# Recognition of the Heme-Degrading Monooxygenase HmoA by a Nanobody

The target was HmoA, a heme-degrading monooxygenase from Paenibacillaceae, and the sequence used may represent one domain of the protein.

Target sequence: MISEVASLYIIDGLASEFESQFRRASPLLSGSRGYISHELHKCIEERNKYLLMIKWRSVSDHLISFKQSTAYEEWRLMLAPFFDSAVEAEHYISIRLPSTNSDTSKVSEGPI

Starting nanobody: EVQLVESGGGLVQAGGSLRLSCVASGIISFNHILAWYRQPPGNERDWVATIGGPITLYADSVKGRFTVSRDNAKNTLYLQMNSLEPEDTATYYCWDVDRKIWGQGTLVTVSS

Predicted structure:
Amino acid sequence: MISEVASLYIIDGLASEFESQFRRASPLLSGSRGYISHELHKCIEERNKYLLMIKWRSVSDHLISFKQSTAYEEWRLMLAPFFDSAVEAEHYISIRLPSTNSDTSKVSEGPI
Amino acid sequence: EVQLVESGGGLVQAGGSLRLSCVASGIISFNHILAWYRQPPGNERDWVATIGGPITLYADSVKGRFTVSRDNAKNTLYLQMNSLEPEDTATYYCWDVDRKIWGQGTLVTVSS
Repeated sequence: MISEVASLYIIDGLASEFESQFRRASPLLSGSRGYISHELHKCIEERNKYLLMIKWRSVSDHLISFKQSTAYEEWRLMLAPFFDSAVEAEHYISIRLPSTNSDTSKVSEGPI
Repeated sequence: EVQLVESGGGLVQAGGSLRLSCVASGIISFNHILAWYRQPPGNERDWVATIGGPITLYADSVKGRFTVSRDNAKNTLYLQMNSLEPEDTATYYCWDVDRKIWGQGTLVTVSS
């Protein structure tokens, strides 16, 4: 599982229209091969800044497959006009952390 | 560096038509993403229309009244504006989405 993360900087005054267009464009991501989930977060500290997080099943083939698809071209056409700067995406693997009592088979007093 | 120059703005009565042009100093290919924006006096910039490849997109407020097109041989983007209303009064800008370059704008005033 791979997390794709991108900071999006939106042209001043267009945040509301961007969010509307993003909702219309979301099926282009969710219909893609290897897609798991995505989230769009609005930054509290900085206006017109968003964080896009996309989870994909496989490392390279699905990421490459999406970016070569007609769905990606339509996604770009719908959303790129709202970006004030170039979008740089980064890709992450999750590091497993001790966060829950998943190792406790009898008693679960921890969170999750 | 590529520059964009808008023209065709002016004063028109409500119900009238105008055609805006945006001439680029560089080559515009078929898949190049270009957009029209407008800024009403004292307000923030609004998205109007986008063109890229065979696809055109319009803001809901202009659908059916405005048509975006281009002539790649002349490196020119067009906006045909019909059934103009006073709320269409704004400075109109072209935006090169891929190069992140704004034109200087052309003023459209629609009188009631």

The site on HmoA comprised a helical stretch from Arg76 to Phe82, the following loop from Phe83 to Ala86, and a neighboring segment from Ile11 to Arg24. Nanobody residues are numbered sequentially along the chain, without an antibody numbering scheme. All structures and effects were computed, and none was measured. Each trial was compared with the working design, the best obtained up to that point.

## 1. G52M

Gly52, in CDR2, only grazed the target's Leu77. With G52M, predicted binding went down, and the starting nanobody remained the working design. The methionine variant could not be placed reliably on the target, perhaps because this turn needs glycine's small size or flexibility.

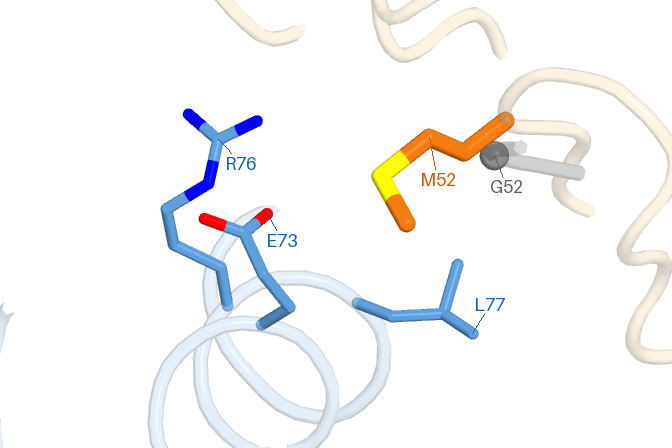
G52M near the target's Glu73, Arg76 and Leu77, with the old side chain in gray, the new one in orange and target residues in blue. Throughout, dashed lines are the polar contacts of just the one model drawn; a bond that most other predictions lack is treated as absent in the text.

## 2. K100R

Lys100, in CDR3, hydrogen-bonded to the backbone of the target's Phe83 and lay against Ser85. What K100R did was boost predicted binding, and it was carried forward. Arginine kept both contacts, added a hydrogen bond to the Ser85 backbone and touched Asp84. In this setting, its several hydrogen-bond donors probably suited the exposed loop.

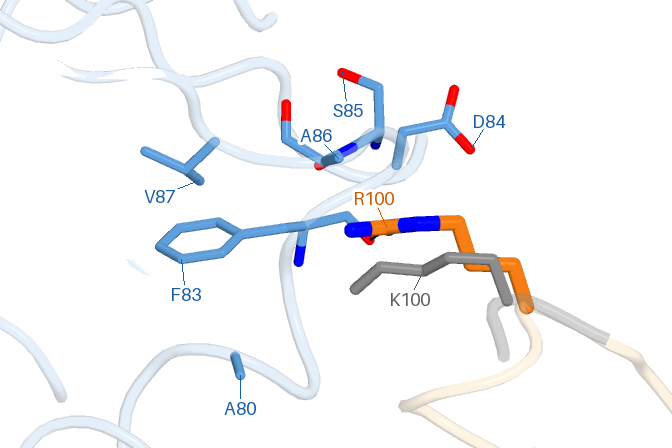
K100R beside the target's Phe83, Asp84, Ser85 and Ala86.

## 3. A59H, W95V and R100L

Ala59, in CDR2, had no stable contact. In CDR3, Trp95 touched the target's Ile11 and hydrogen-bonded to the Pro81 backbone, while Arg100 engaged Phe83 through Ser85. The three were mutated together, and predicted affinity rose sharply, making this the working design.

His59 rested against the target's Glu17 and hydrogen-bonded to it. Val95 made no lasting contact, Leu100 touched only Ser85, and the binder's Tyr37 gained packing against Pro81. The new polar contact or the removal of a bulky ring may have helped, but the gain could not be assigned to one mutation.

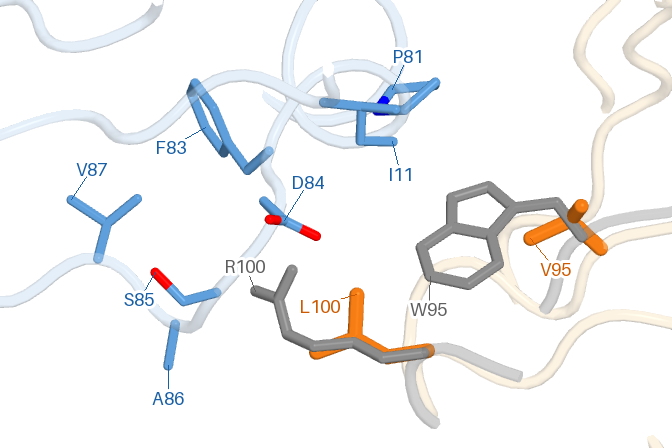
R100L and W95V among the target's Ile11, Pro81 and Phe83 to Val87.

## 4. L100R

Leu100 touched only the target's Ser85. On restoring arginine, predicted binding went up, and the mutation was kept. Arg100 spanned Ser85 and Ala86, although its earlier hydrogen bonds did not return. A long, basic side chain probably suited this polar loop better than a hydrophobic one.

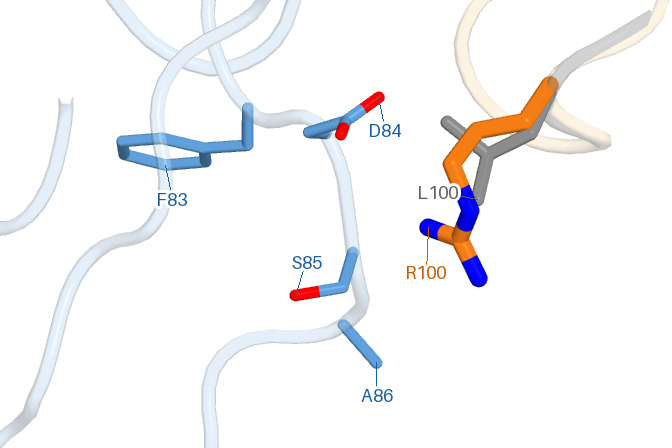
L100R beside the target's Phe83 to Ala86.

## 5. F30Y

Phe30, in CDR1, had no persistent contact with the target. F30Y left predicted binding essentially as it was and was not adopted. Tyrosine also stayed clear of the interface, so its hydroxyl presumably had nothing to engage.

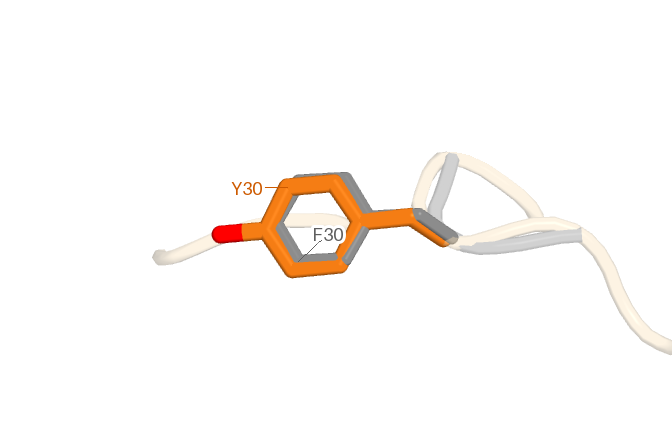
F30Y, with no target residue near enough to be drawn.

## 6. I33F

Ile33, in CDR1, lay against the target's Arg76 and Leu77. When it became phenylalanine, predicted affinity fell steeply, and isoleucine was retained. The ring touched the same residues, and the binder's Thr50 gained contact with Leu77. These contacts did not explain the loss, though the ring may have been too bulky beside the helix.

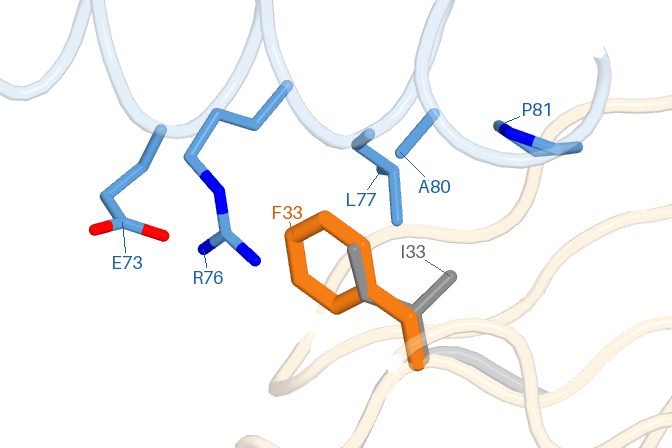
I33F facing the target's Arg76, Leu77, Ala80 and Pro81.

## 7. L57Y

Leu57, in CDR2, covered the target's Leu77 and Met78. With L57Y, predicted binding stayed about level, and the working design was unchanged. Tyrosine reached both residues, suggesting that an aromatic ring could serve this hydrophobic patch equally well.

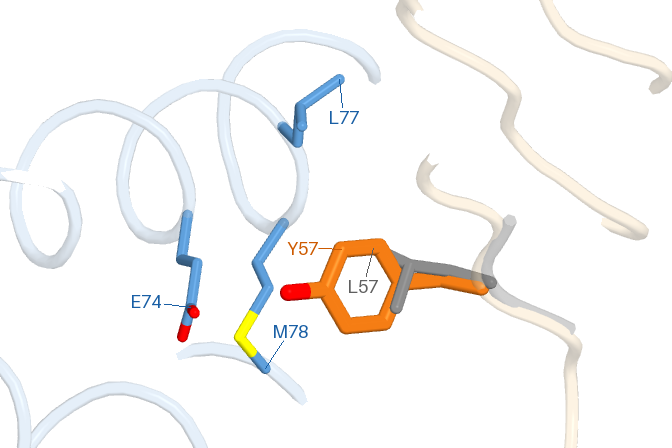
L57Y near the target's Glu74, Leu77 and Met78.

## 8. L57V

The same leucine, spanning the target's Leu77 and Met78, was shortened to valine. The effect was to reduce predicted binding, so leucine stayed. Val57 kept Leu77 but lost Met78, while the binder's Thr50 and Ile55 picked up Leu77 and Glu74, respectively. Since leucine and tyrosine both reached Met78, sufficient length appeared to matter.

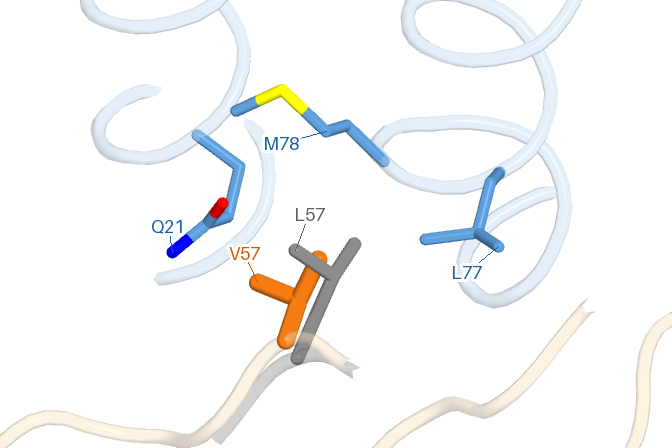
L57V near the target's Gln21, Leu77 and Met78.

## 9. I55F

Ile55, in CDR2, rested on the target's Leu77. After mutation to phenylalanine, predicted affinity held roughly steady, and the change was set aside. Phe55 still met Leu77, as did the binder's Thr50, while its Arg100 lost touch with Ala86. The position apparently had room for a ring but gained nothing from it.

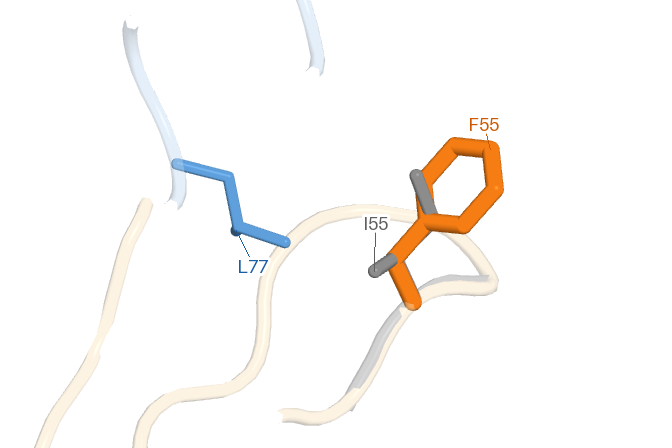
I55F beside the target's Leu77.

## 10. T50M

Thr50, in CDR2, sat against the target's Pro81. With T50M, predicted binding dropped markedly, and the mutation was discarded. No dependable bound arrangement emerged, so the cause was uncertain. Methionine both lengthened the side chain and removed its hydroxyl.

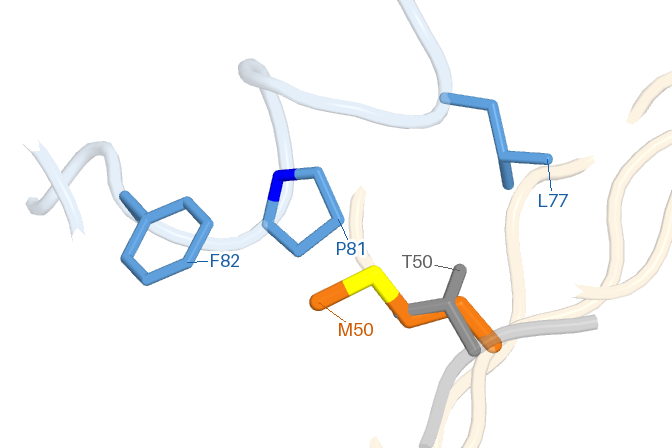
T50M near the target's Leu77, Pro81 and Phe82.

## 11. D98T

Asp98, in CDR3, formed a salt bridge with the target's Arg76. What D98T did was weaken predicted binding, and aspartate was kept. Threonine found no stable partner, and the binder's His59 lost its packing against Glu17. Removal of the charge pair was the likeliest cause.

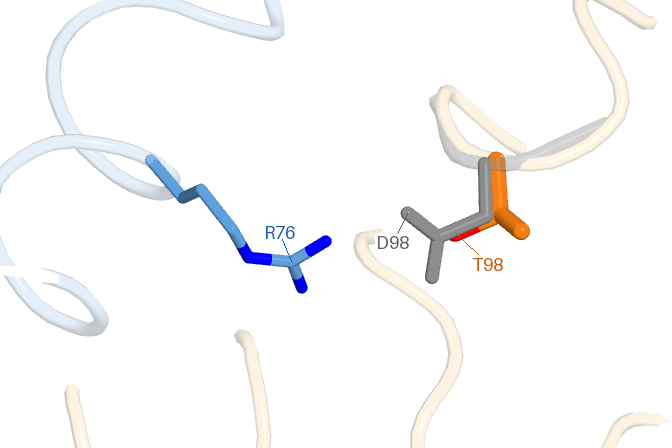
D98T opposite the target's Arg76.

## 12. V97L

Val97, in CDR3, nestled against the target's Ala80 and Pro81. When it was enlarged to leucine, predicted affinity fell sharply, and the working design stood.

Leu97 kept both contacts, but others shifted. The binder's Trp47 gained Pro81 and lost Gln21, its His59 no longer packed against Glu17, and its Asp46 approached that like-charged glutamate. One extra carbon may have been enough to displace the nanobody.

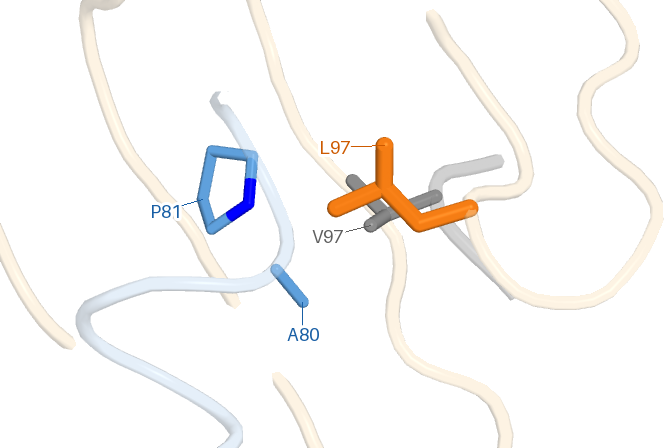
V97L against the target's Ala80 and Pro81.

## 13. T50V

Thr50, touching the target's Pro81, was exchanged for valine, which has nearly the same shape. Predicted binding went far down, and threonine remained. As with methionine, the complex could not be modelled with confidence. Size alone could not account for both results, so the hydroxyl may have mattered, although it showed no hydrogen bond to the target.

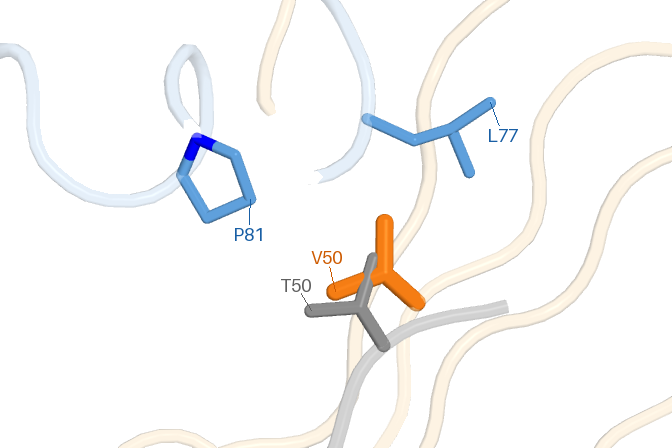
T50V near the target's Leu77 and Pro81.

## 14. V95R

Val95 had no regular contact with the target. V95R strengthened predicted binding and entered the working design. Arginine hydrogen-bonded to the backbone of the target's Pro81 and Phe83, and the binder's Trp102 gained contact with Ile11. Carbonyls at the end of a helix often lack partners, and arginine probably supplied donors that valine could not.

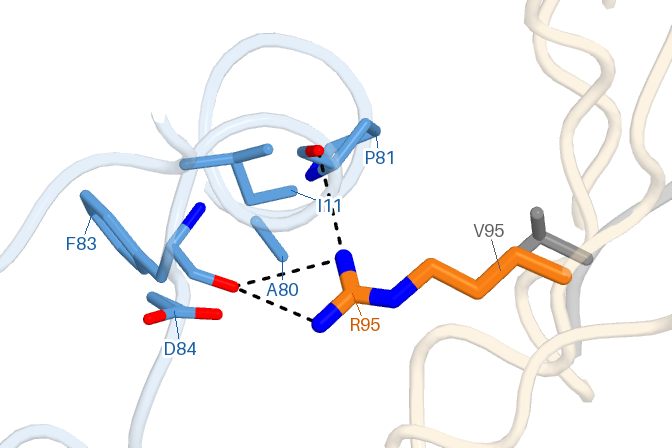
V95R near the target's Ile11, Pro81 and Phe83.

## 15. R100K

Arg100 lay along the target's Ser85 and Ala86. On returning to lysine, predicted affinity changed little, and arginine was retained. Lys100 touched Asp84 and Ser85 instead. Arginine's advantage in trial 2 thus seemed to depend on context, perhaps on the backbone hydrogen bonds that it no longer made.

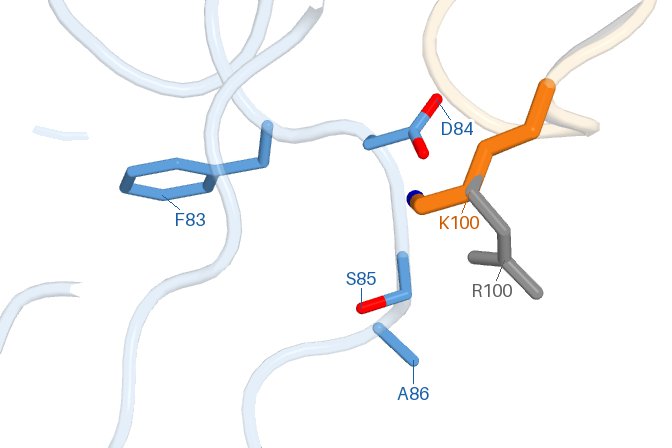
R100K beside the target's Phe83 to Ala86.

## 16. R95W

Arg95 hydrogen-bonded to the backbone of the target's Pro81 and Phe83. With the original tryptophan restored, predicted binding went down substantially, so arginine stayed. Trp95 touched Ile11 and kept the bond to Pro81 but not to Phe83, and the binder's His59 lost its packing against Glu17. Because even valine had cost less relative to arginine, the ring's bulk probably added to the penalty.

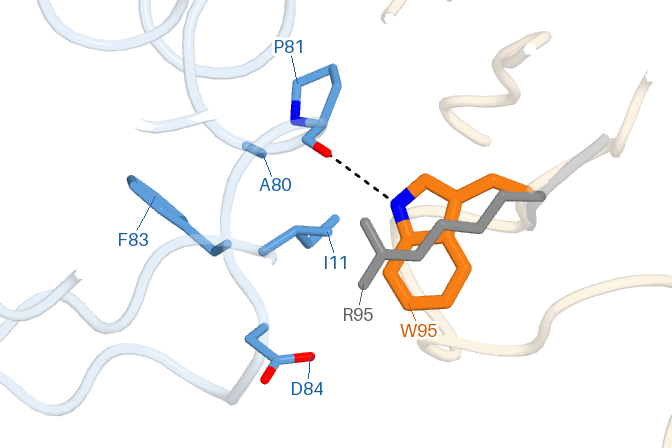
R95W near the target's Ile11, Pro81 and Phe83.

## 17. I33P

Ile33, resting on the target's Arg76 and Leu77, was replaced by proline. This left predicted binding much as it was, and the mutation was not adopted. Pro33 touched only Leu77. Taken with I33F, the result suggested that compactness mattered more here than contact with Arg76.

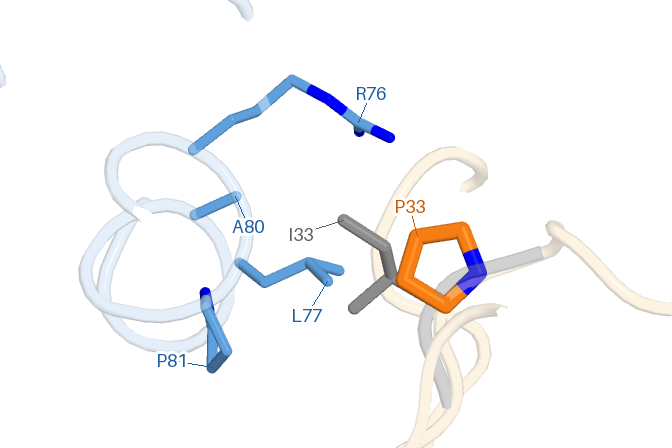
I33P facing the target's Arg76, Leu77, Ala80 and Pro81.

## The resulting design

The best design was that of trial 14, which differed from the start by A59H, W95R and K100R. It was predicted to bind far better than the starting nanobody, with a confidently modelled interface.

Final sequence: EVQLVESGGGLVQAGGSLRLSCVASGIISFNHILAWYRQPPGNERDWVATIGGPITLYHDSVKGRFTVSRDNAKNTLYLQMNSLEPEDTATYYCRDVDRRIWGQGTLVTVSS

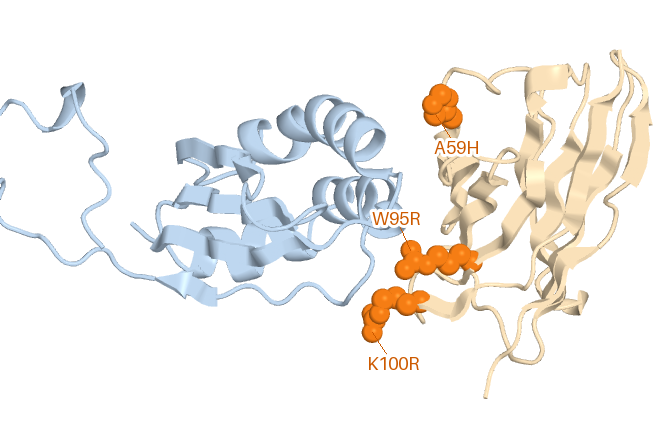
The final complex, with the target in pale blue, the binder in pale orange and side chains that differ from the start as orange spheres.

## What HmoA asks of a binder

The predictions favored closely fitted, largely nonpolar coverage of the target's Leu77, Met78, Ala80 and Pro81. On the binder, this meant a compact residue at 33, threonine at 50, valine at 97, a hydrophobic residue at 55 and enough length at 57 to reach Met78. Framework residues Tyr37, Trp47 and Trp102, which were never varied, covered the target's Leu14, Phe82 and Ile11.

Around this patch, the predictions favored polar partners: the binder's Arg95 for the Pro81 and Phe83 backbone, Asp98 for Arg76, and a long basic residue at 100 along the Ser85 loop. The binder's His59 paired with Glu17 and its Asp60 with Arg24, though neither was tested alone.

The changes disfavored in the binder were added bulk at 33, 52 and 97, tryptophan at 95, either tested replacement of Thr50, shortening at 57 and loss of the charge at 98.